# Reshaping a nanobody against a WxcM-like domain-containing protein

A proline in a loop of the target, a bacterial WxcM-like domain-containing protein, was the landmark of this site: two phenylalanines and an isoleucine from the starting nanobody gathered around its ring.

Target sequence: MKPIPKHSDERGFLIEFLREDENILNFKGQVYASTISPGDIRGNHYHNEKTEIFCVLKGKLKVLIQNINSNKVDEFILDGNKEDLDRLLVPPKFAHTFTNIGNEEVILLAWGNKVHNHEDPDQYEFIIKKQ

Starting nanobody: QVQLVETGGGSVQAGDSLTLSCAASERIDSLYFMGWYRQVPGKEREPVAALFISQGSTNYADSVEGRFTISRDNAKNTMYLRMSSLKPEDTAVYYCAAIKEQPGGGPTNYWGQGTQVTVSS

Here is the predicted structure of the unmutated complex.
Amino acid sequence: MKPIPKHSDERGFLIEFLREDENILNFKGQVYASTISPGDIRGNHYHNEKTEIFCVLKGKLKVLIQNINSNKVDEFILDGNKEDLDRLLVPPKFAHTFTNIGNEEVILLAWGNKVHNHEDPDQYEFIIKKQ
Amino acid sequence: QVQLVETGGGSVQAGDSLTLSCAASERIDSLYFMGWYRQVPGKEREPVAALFISQGSTNYADSVEGRFTISRDNAKNTMYLRMSSLKPEDTAVYYCAAIKEQPGGGPTNYWGQGTQVTVSS
């Protein structure tokens, strides 16, 4: 997946994470942000139908991804200090776990293609053992 | 809209081979992900093989590792699943999946209609 360009100056940066250049009649999803303190872990779940895209705006995040039908664990690094911000897509039935491996709070931005339903969330616990 | 059409399913004996095809209505190299999922009646759809296109990497369920091979032909806009050494437990409906990032819309999941694979003892 192609990285998102940062538009930076001495005051900070701007990214265009999502652009509404088309009709949103098919828009079914949400964008959210989450913070992760140094050493903390989030995730350990998968979705049956939802696809998510993740981007780290600040800090350094280790991401583990596992096909729920495999013992193989893939590792990725999302680093908010890069000039262009990498994006990571997680398809249905792939478990994922996020670990803050840096010394500062991580700011994680996510876009999912299915709105969270409080009464029937598409979220299933799966503990990835290679952390 | 991405249209996906699976072909190549059928009935075979244990130990046989089959190759499934998934024809896409768009260029495969413009997609982030393509993969094969399978479903047995009464169970959830399960991941079998995945192609992370921009990274050129593949992923397989443990039960098919070494027997199944996912591949693509960009010129034909077609993804393949070559299935060798088929077992009765491989009996399922096989679905092709693709994920495209749409401008302004984020990720969109596309599914084919499925093709039946039946493996007899």

All structures and binding changes here were computed from modelled interfaces, not measured. Residues are numbered sequentially along each chain, without an antibody numbering scheme. Each candidate carried swaps in the binder and was compared with the working design, the best sequence up to that point.

## 1. F52Y and N109L

With F52Y and N109L, the candidate came out far behind in the prediction. Binder F52 in CDR2 had rested against target P91 and F94, while N109 in CDR3 had hydrogen-bonded to target T51, N113 and the E49 backbone. No reliable pose emerged. Leucine cannot make those side-chain bonds, a plausible cause, although tyrosine's hydroxyl arrived at the same time.

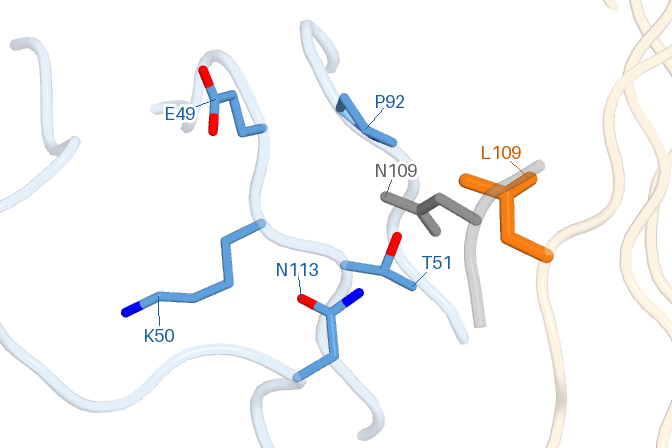
N109L beside target E49, T51 and N113, with the old side chain gray, the new one orange and target residues blue. Here and below, any dashes link polar atoms that lie close in one sampled model; the discussion ignores those that don't recur across predictions.

## 2. Y32D, S54T and Q102L

Y32D, S54T and Q102L together came out ahead in the prediction, and all three entered the working design. In CDR1, binder Y32 had leaned on target L89; aspartate instead formed a salt bridge with target K2. In CDR2, position 54 exchanged a hydrogen bond to the target M1 backbone for packing against that same lysine. In CDR3, L102 reached target N23, where glutamine had lacked a stable partner. Charge pairing may have helped, but no swap was tested alone.

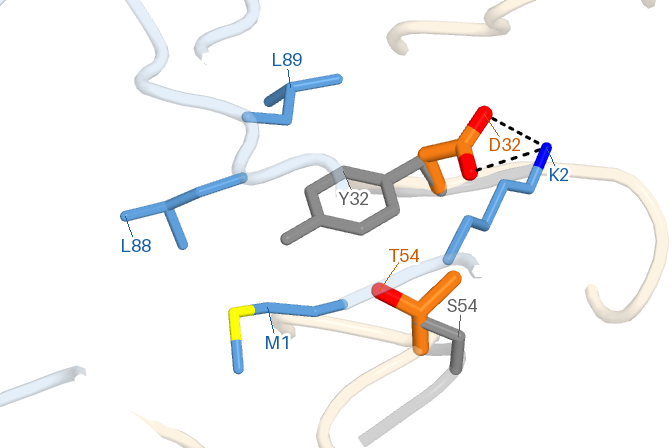
Y32D and S54T near target M1, K2 and L89.

## 3. A50P and P103I

The prediction put A50P with P103I about level, so neither was kept. Binder position 50 in CDR2 packed against target F94 as either alanine or proline. CDR3 position 103 stayed peripheral, brushing target E22 and R87 instead of D21. Elsewhere, binder Q55 gained packing with target F76 and L88 while binder N59 lost its hydrogen bond to target N67, so gains may have offset losses.

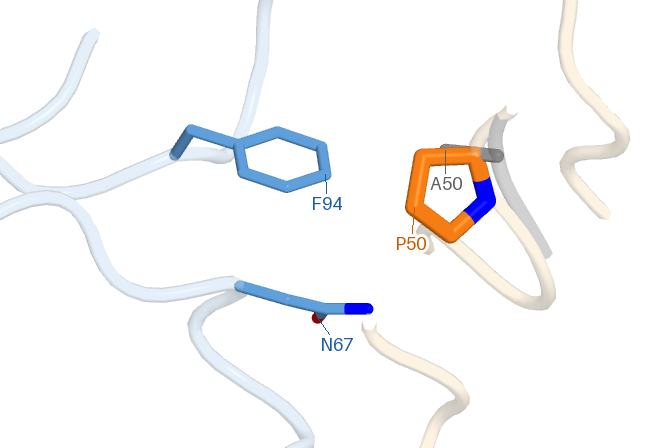
A50P beside target N67 and F94.

## 4. Q55S and G104P

Pairing Q55S with G104P left the candidate behind in the prediction. Binder Q55 in CDR2 had grazed target M1, F76 and L88, and G104 in CDR3 had shared a backbone hydrogen bond with target R19. Neither replacement held a lasting contact. Serine has less reach, and proline restricts the backbone and lacks an amide hydrogen; either could have mattered.

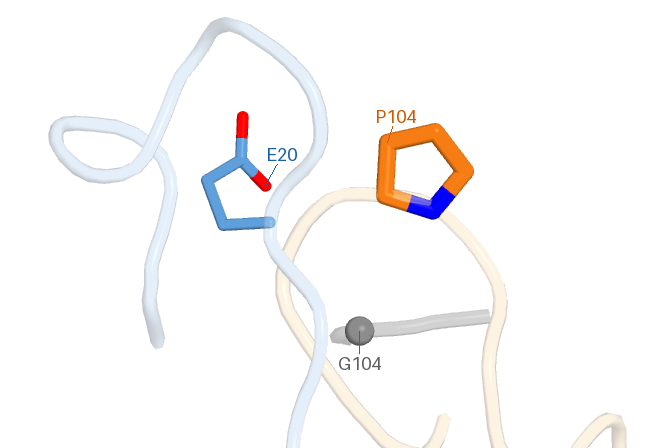
G104P near target E20, with the old binder laid onto the new pose.

## 5. P107F and N109F

Two CDR3 swaps, P107F and N109F, came out far behind in the prediction. Binder P107 had nestled against target T51, I53 and N113, with a backbone hydrogen bond to the last. The candidate could not be placed with confidence. Two large rings probably crowded this patch while removing the polar bonds of binder N109.

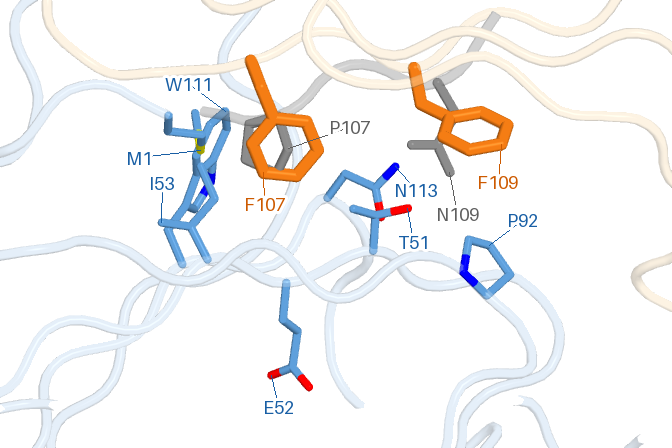
P107F and N109F among target T51, I53, W111 and N113.

## 6. D32H and F52Y

The candidate carrying D32H and F52Y fell behind in the prediction. Binder H32 lay against target M1, and the salt bridge to target K2 was gone. Binder Y52 still covered target P91 and F94, which makes the missing negative charge the more visible explanation. Because tyrosine allowed a pose here, N109L also became the likelier source of trouble in candidate 1.

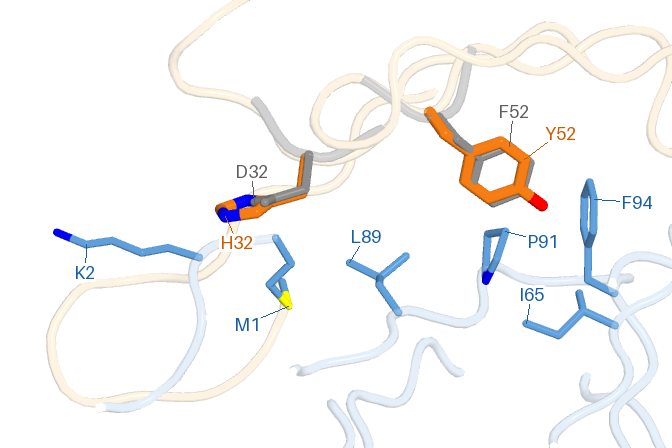
F52Y and D32H with target M1, K2, P91 and F94.

## 7. F33N, N59H and T108I

Combining F33N, N59H and T108I put the candidate far behind in the prediction. Binder F33 in CDR1 had packed against target P91. N59 in CDR2 had hydrogen-bonded to target N67 and touched target F94, whereas T108 in CDR3 had only skimmed target N113. Lost hydrophobic cover or altered hydrogen-bond geometry could have contributed, but there was no dependable pose to inspect.

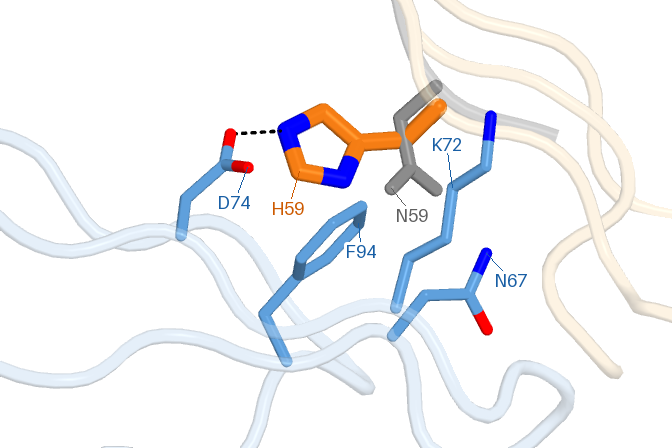
N59H near target N67, K72, D74 and F94.

## 8. G106N and N109S

G106N and N109S, both in CDR3, finished far behind in the prediction. Binder G106 had made only glancing contact with target W111, and the new complex was uncertain. Serine is polar but shorter than asparagine, so it may have failed to span target E49, T51 and N113. Replacing glycine could also have strained the loop.

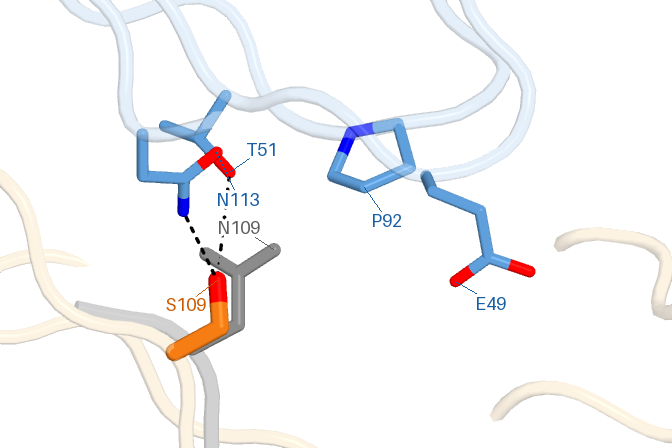
N109S beside target E49, T51 and N113.

## 9. E101A, P103F and P107Y

The prediction placed E101A, P103F and P107Y far behind the working design. Binder E101 in CDR3 had formed a salt bridge with target R87 and packed against target I53. Alanine cannot pair charges, and the two aromatic rings added bulk where prolines had constrained the loop. Any of these changes might explain why no convincing pose appeared.

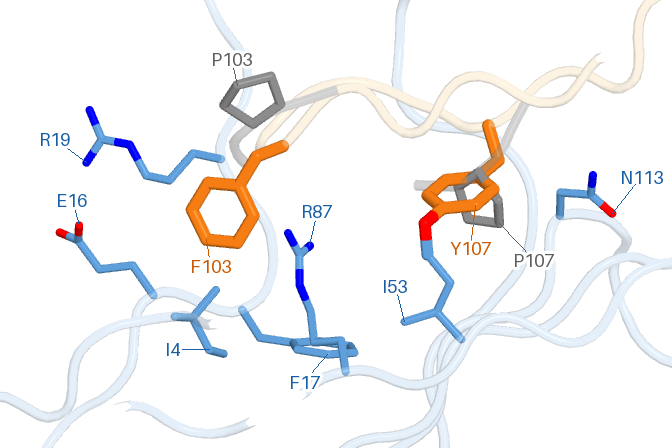
P107Y and P103F near target F17, R19, I53, R87 and N113.

## 10. T54R, P107F and N109F

A candidate with T54R, P107F and N109F came out far behind in the prediction. Binder T54 had rested on target K2, but the arginine's contacts could not be established. As in candidate 5, the pose was unresolved, and the shared phenylalanine pair had already been enough to cause that.

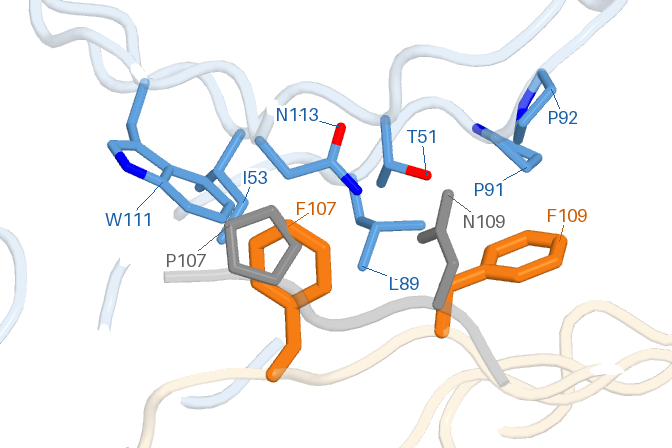
P107F and N109F beside target T51, I53, P91 and N113.

## 11. I99E and P107N

Swapping in I99E and P107N left the nanobody far behind in the prediction. Binder I99 in CDR3 had fitted against target T51, L89 and P91, a largely nonpolar surface where burying a carboxylate would probably be costly. Asparagine also removed the ring at binder position 107. No trustworthy pose remained to separate these effects.

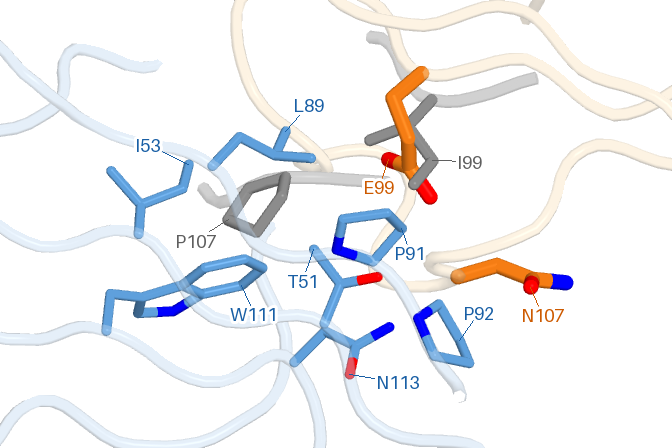
I99E and P107N among target T51, I53, L89 and P91.

## 12. T54R and S57R

T54R and S57R, both in CDR2, came out roughly even in the prediction and were not carried forward. Binder S57 had lacked a regular partner; arginine formed a salt bridge with target D74, hydrogen-bonded to the E75 backbone and lay against F76. However, binder R54 only brushed target M1, and binder D32 lost its bridge to target K2. An arginine near that lysine may have cancelled a gain at position 57.

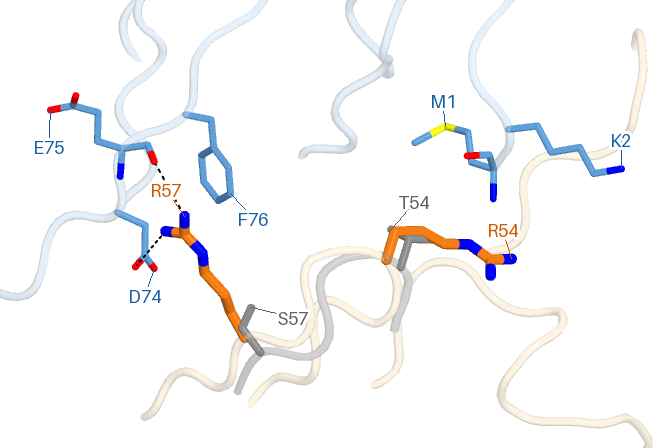
S57R and T54R with target M1, K2, D74, E75 and F76.

## 13. F52I, G106A and P107S

With F52I, G106A and P107S, the prediction was about level, and the working design stood. Binder I52 lost contact with target P91 and F94. Binder S107 hydrogen-bonded to target N113 without proline's packing, while A106 reached target F27. New contacts, including binder E101 against target L89, may have compensated. Neither F52 nor P107 was indispensable in this combination.

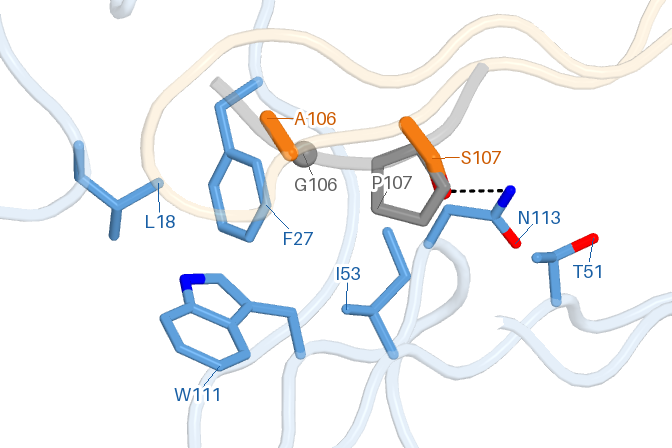
P107S and G106A near target F27, T51, W111 and N113.

## 14. D32T and F33L

The CDR1 swaps D32T and F33L landed far behind in the prediction. Binder T32 settled against target L89 instead of pairing with target K2, and binder T54 also lost that lysine. Binder L33 still met target P91, though without an aromatic face. The lost charge echoed candidate 6, and poorer packing by leucine may have added to the cost.

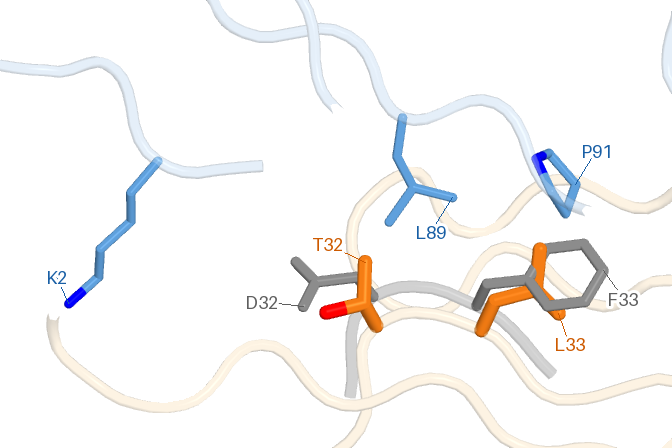
D32T and F33L beside target K2, L89 and P91.

## 15. P103V and T108I

P103V with T108I came out far behind in the prediction. These CDR3 positions had only grazed target D21 and N113, respectively, so the contacts do not explain why a credible pose vanished. T108I also appeared in candidate 7, but neither candidate isolated it.

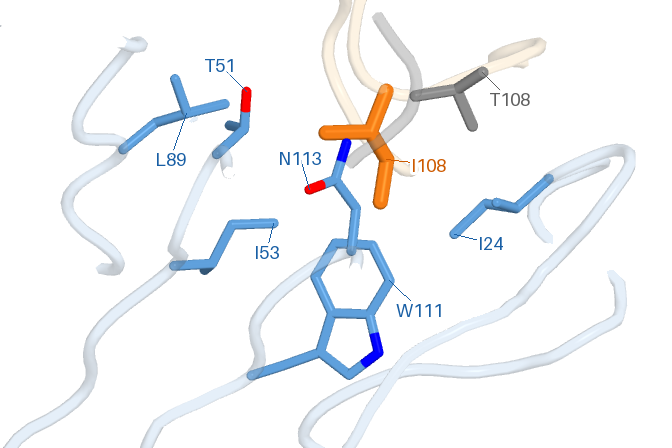
T108I near target T51, I53, W111 and N113.

## 16. Q55M, N59S and P103N

Together, Q55M, N59S and P103N fell far behind in the prediction. The local contacts looked reasonable: binder M55 packed against target F76 and L88, S59 still bonded to target N67, and N103 met target E22. Elsewhere, binder D32 and T54 both let go of target K2. That may have contributed, although candidate 12 lost the same contacts and stayed level.

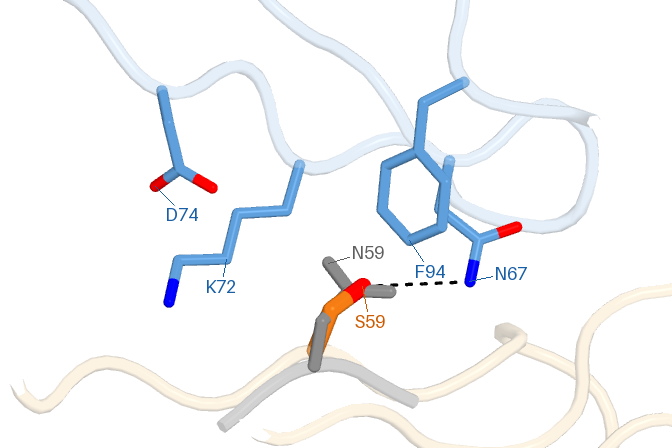
N59S beside target N67, K72, D74 and F94.

## 17. I99Q, G104L and N109I

The CDR3 swaps I99Q, G104L and N109I ended far behind in the prediction. They put a polar amide where isoleucine had met target L89 and P91, enlarged the glycine that had bonded to target R19, and removed the amide of binder N109. Several mismatches may have combined, and the binder's placement was uncertain.

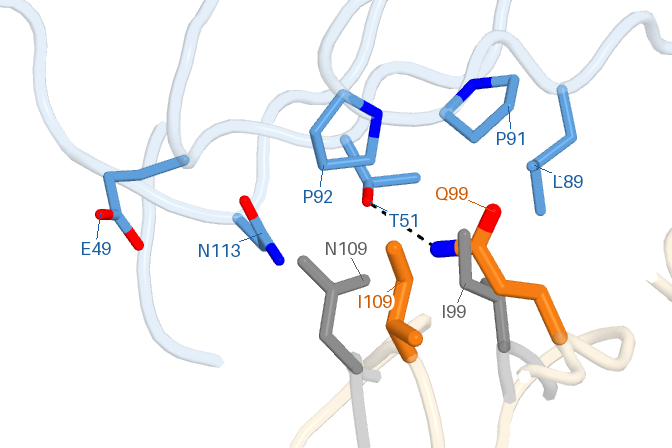
I99Q and N109I among target E49, T51, L89, P91 and N113.

## 18. S57R and T108V

S57R and T108V came out ahead in the prediction, and both joined the working design. Binder R57 formed a salt bridge with target D74 and packed against target F76, while V108, like the similarly sized threonine, only skimmed target N113. Binder Q55 gained a hydrogen bond to the target L89 backbone, though framework P47 lost target N69. Unlike candidate 12, this one kept binder T54 and the bridge from D32 to target K2. Holding both charge pairs plausibly helped, but valine's share was not isolated.

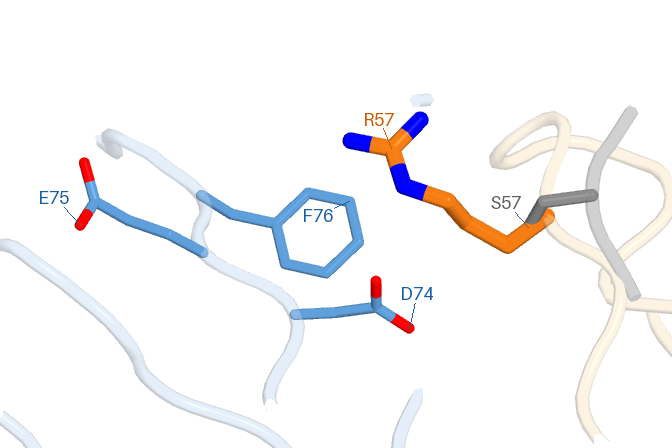
S57R beside target D74, E75 and F76.

## What this target wants from a binder

Candidate 18 was the best overall. Carrying Y32D, S54T, S57R, Q102L and T108V, it came out far ahead of the starting nanobody in the prediction, with a confidently modelled interface.

Final nanobody: QVQLVETGGGSVQAGDSLTLSCAASERIDSLDFMGWYRQVPGKEREPVAALFITQGRTNYADSVEGRFTISRDNAKNTMYLRMSSLKPEDTAVYYCAAIKELPGGGPVNYWGQGTQVTVSS

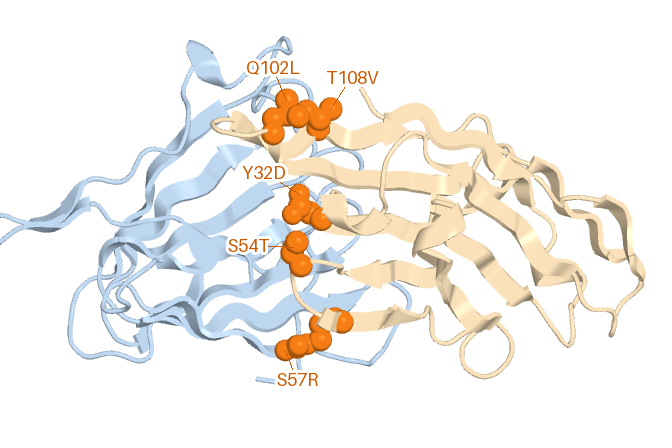
The whole final complex, with the target pale blue, the binder pale orange and side chains that differ from the start as orange spheres.

The predictions favored a nonpolar center, with binder F33, F52 and I99 around target P91, flanked by complementary charges: binder D32 with target K2, R57 with target D74, and E101 with target R87. Binder Q55, N59 and N109 supplied amides for hydrogen bonding. Framework residues, including Y37, P47 and D62, also held the target but were never varied.

The predictions disfavored every candidate that replaced binder N109, removed the negative charge from D32, made I99 polar or put an aromatic ring at 107, although those swaps always had companions. Position 107 suited proline or, in one combination, serine, and position 108 fared better with threonine or valine than with isoleucine. Overall, the modelled interface favored compact side chains where CDR3 met the target, an intact asparagine at 109, and new charge pairs that left the existing ones in place.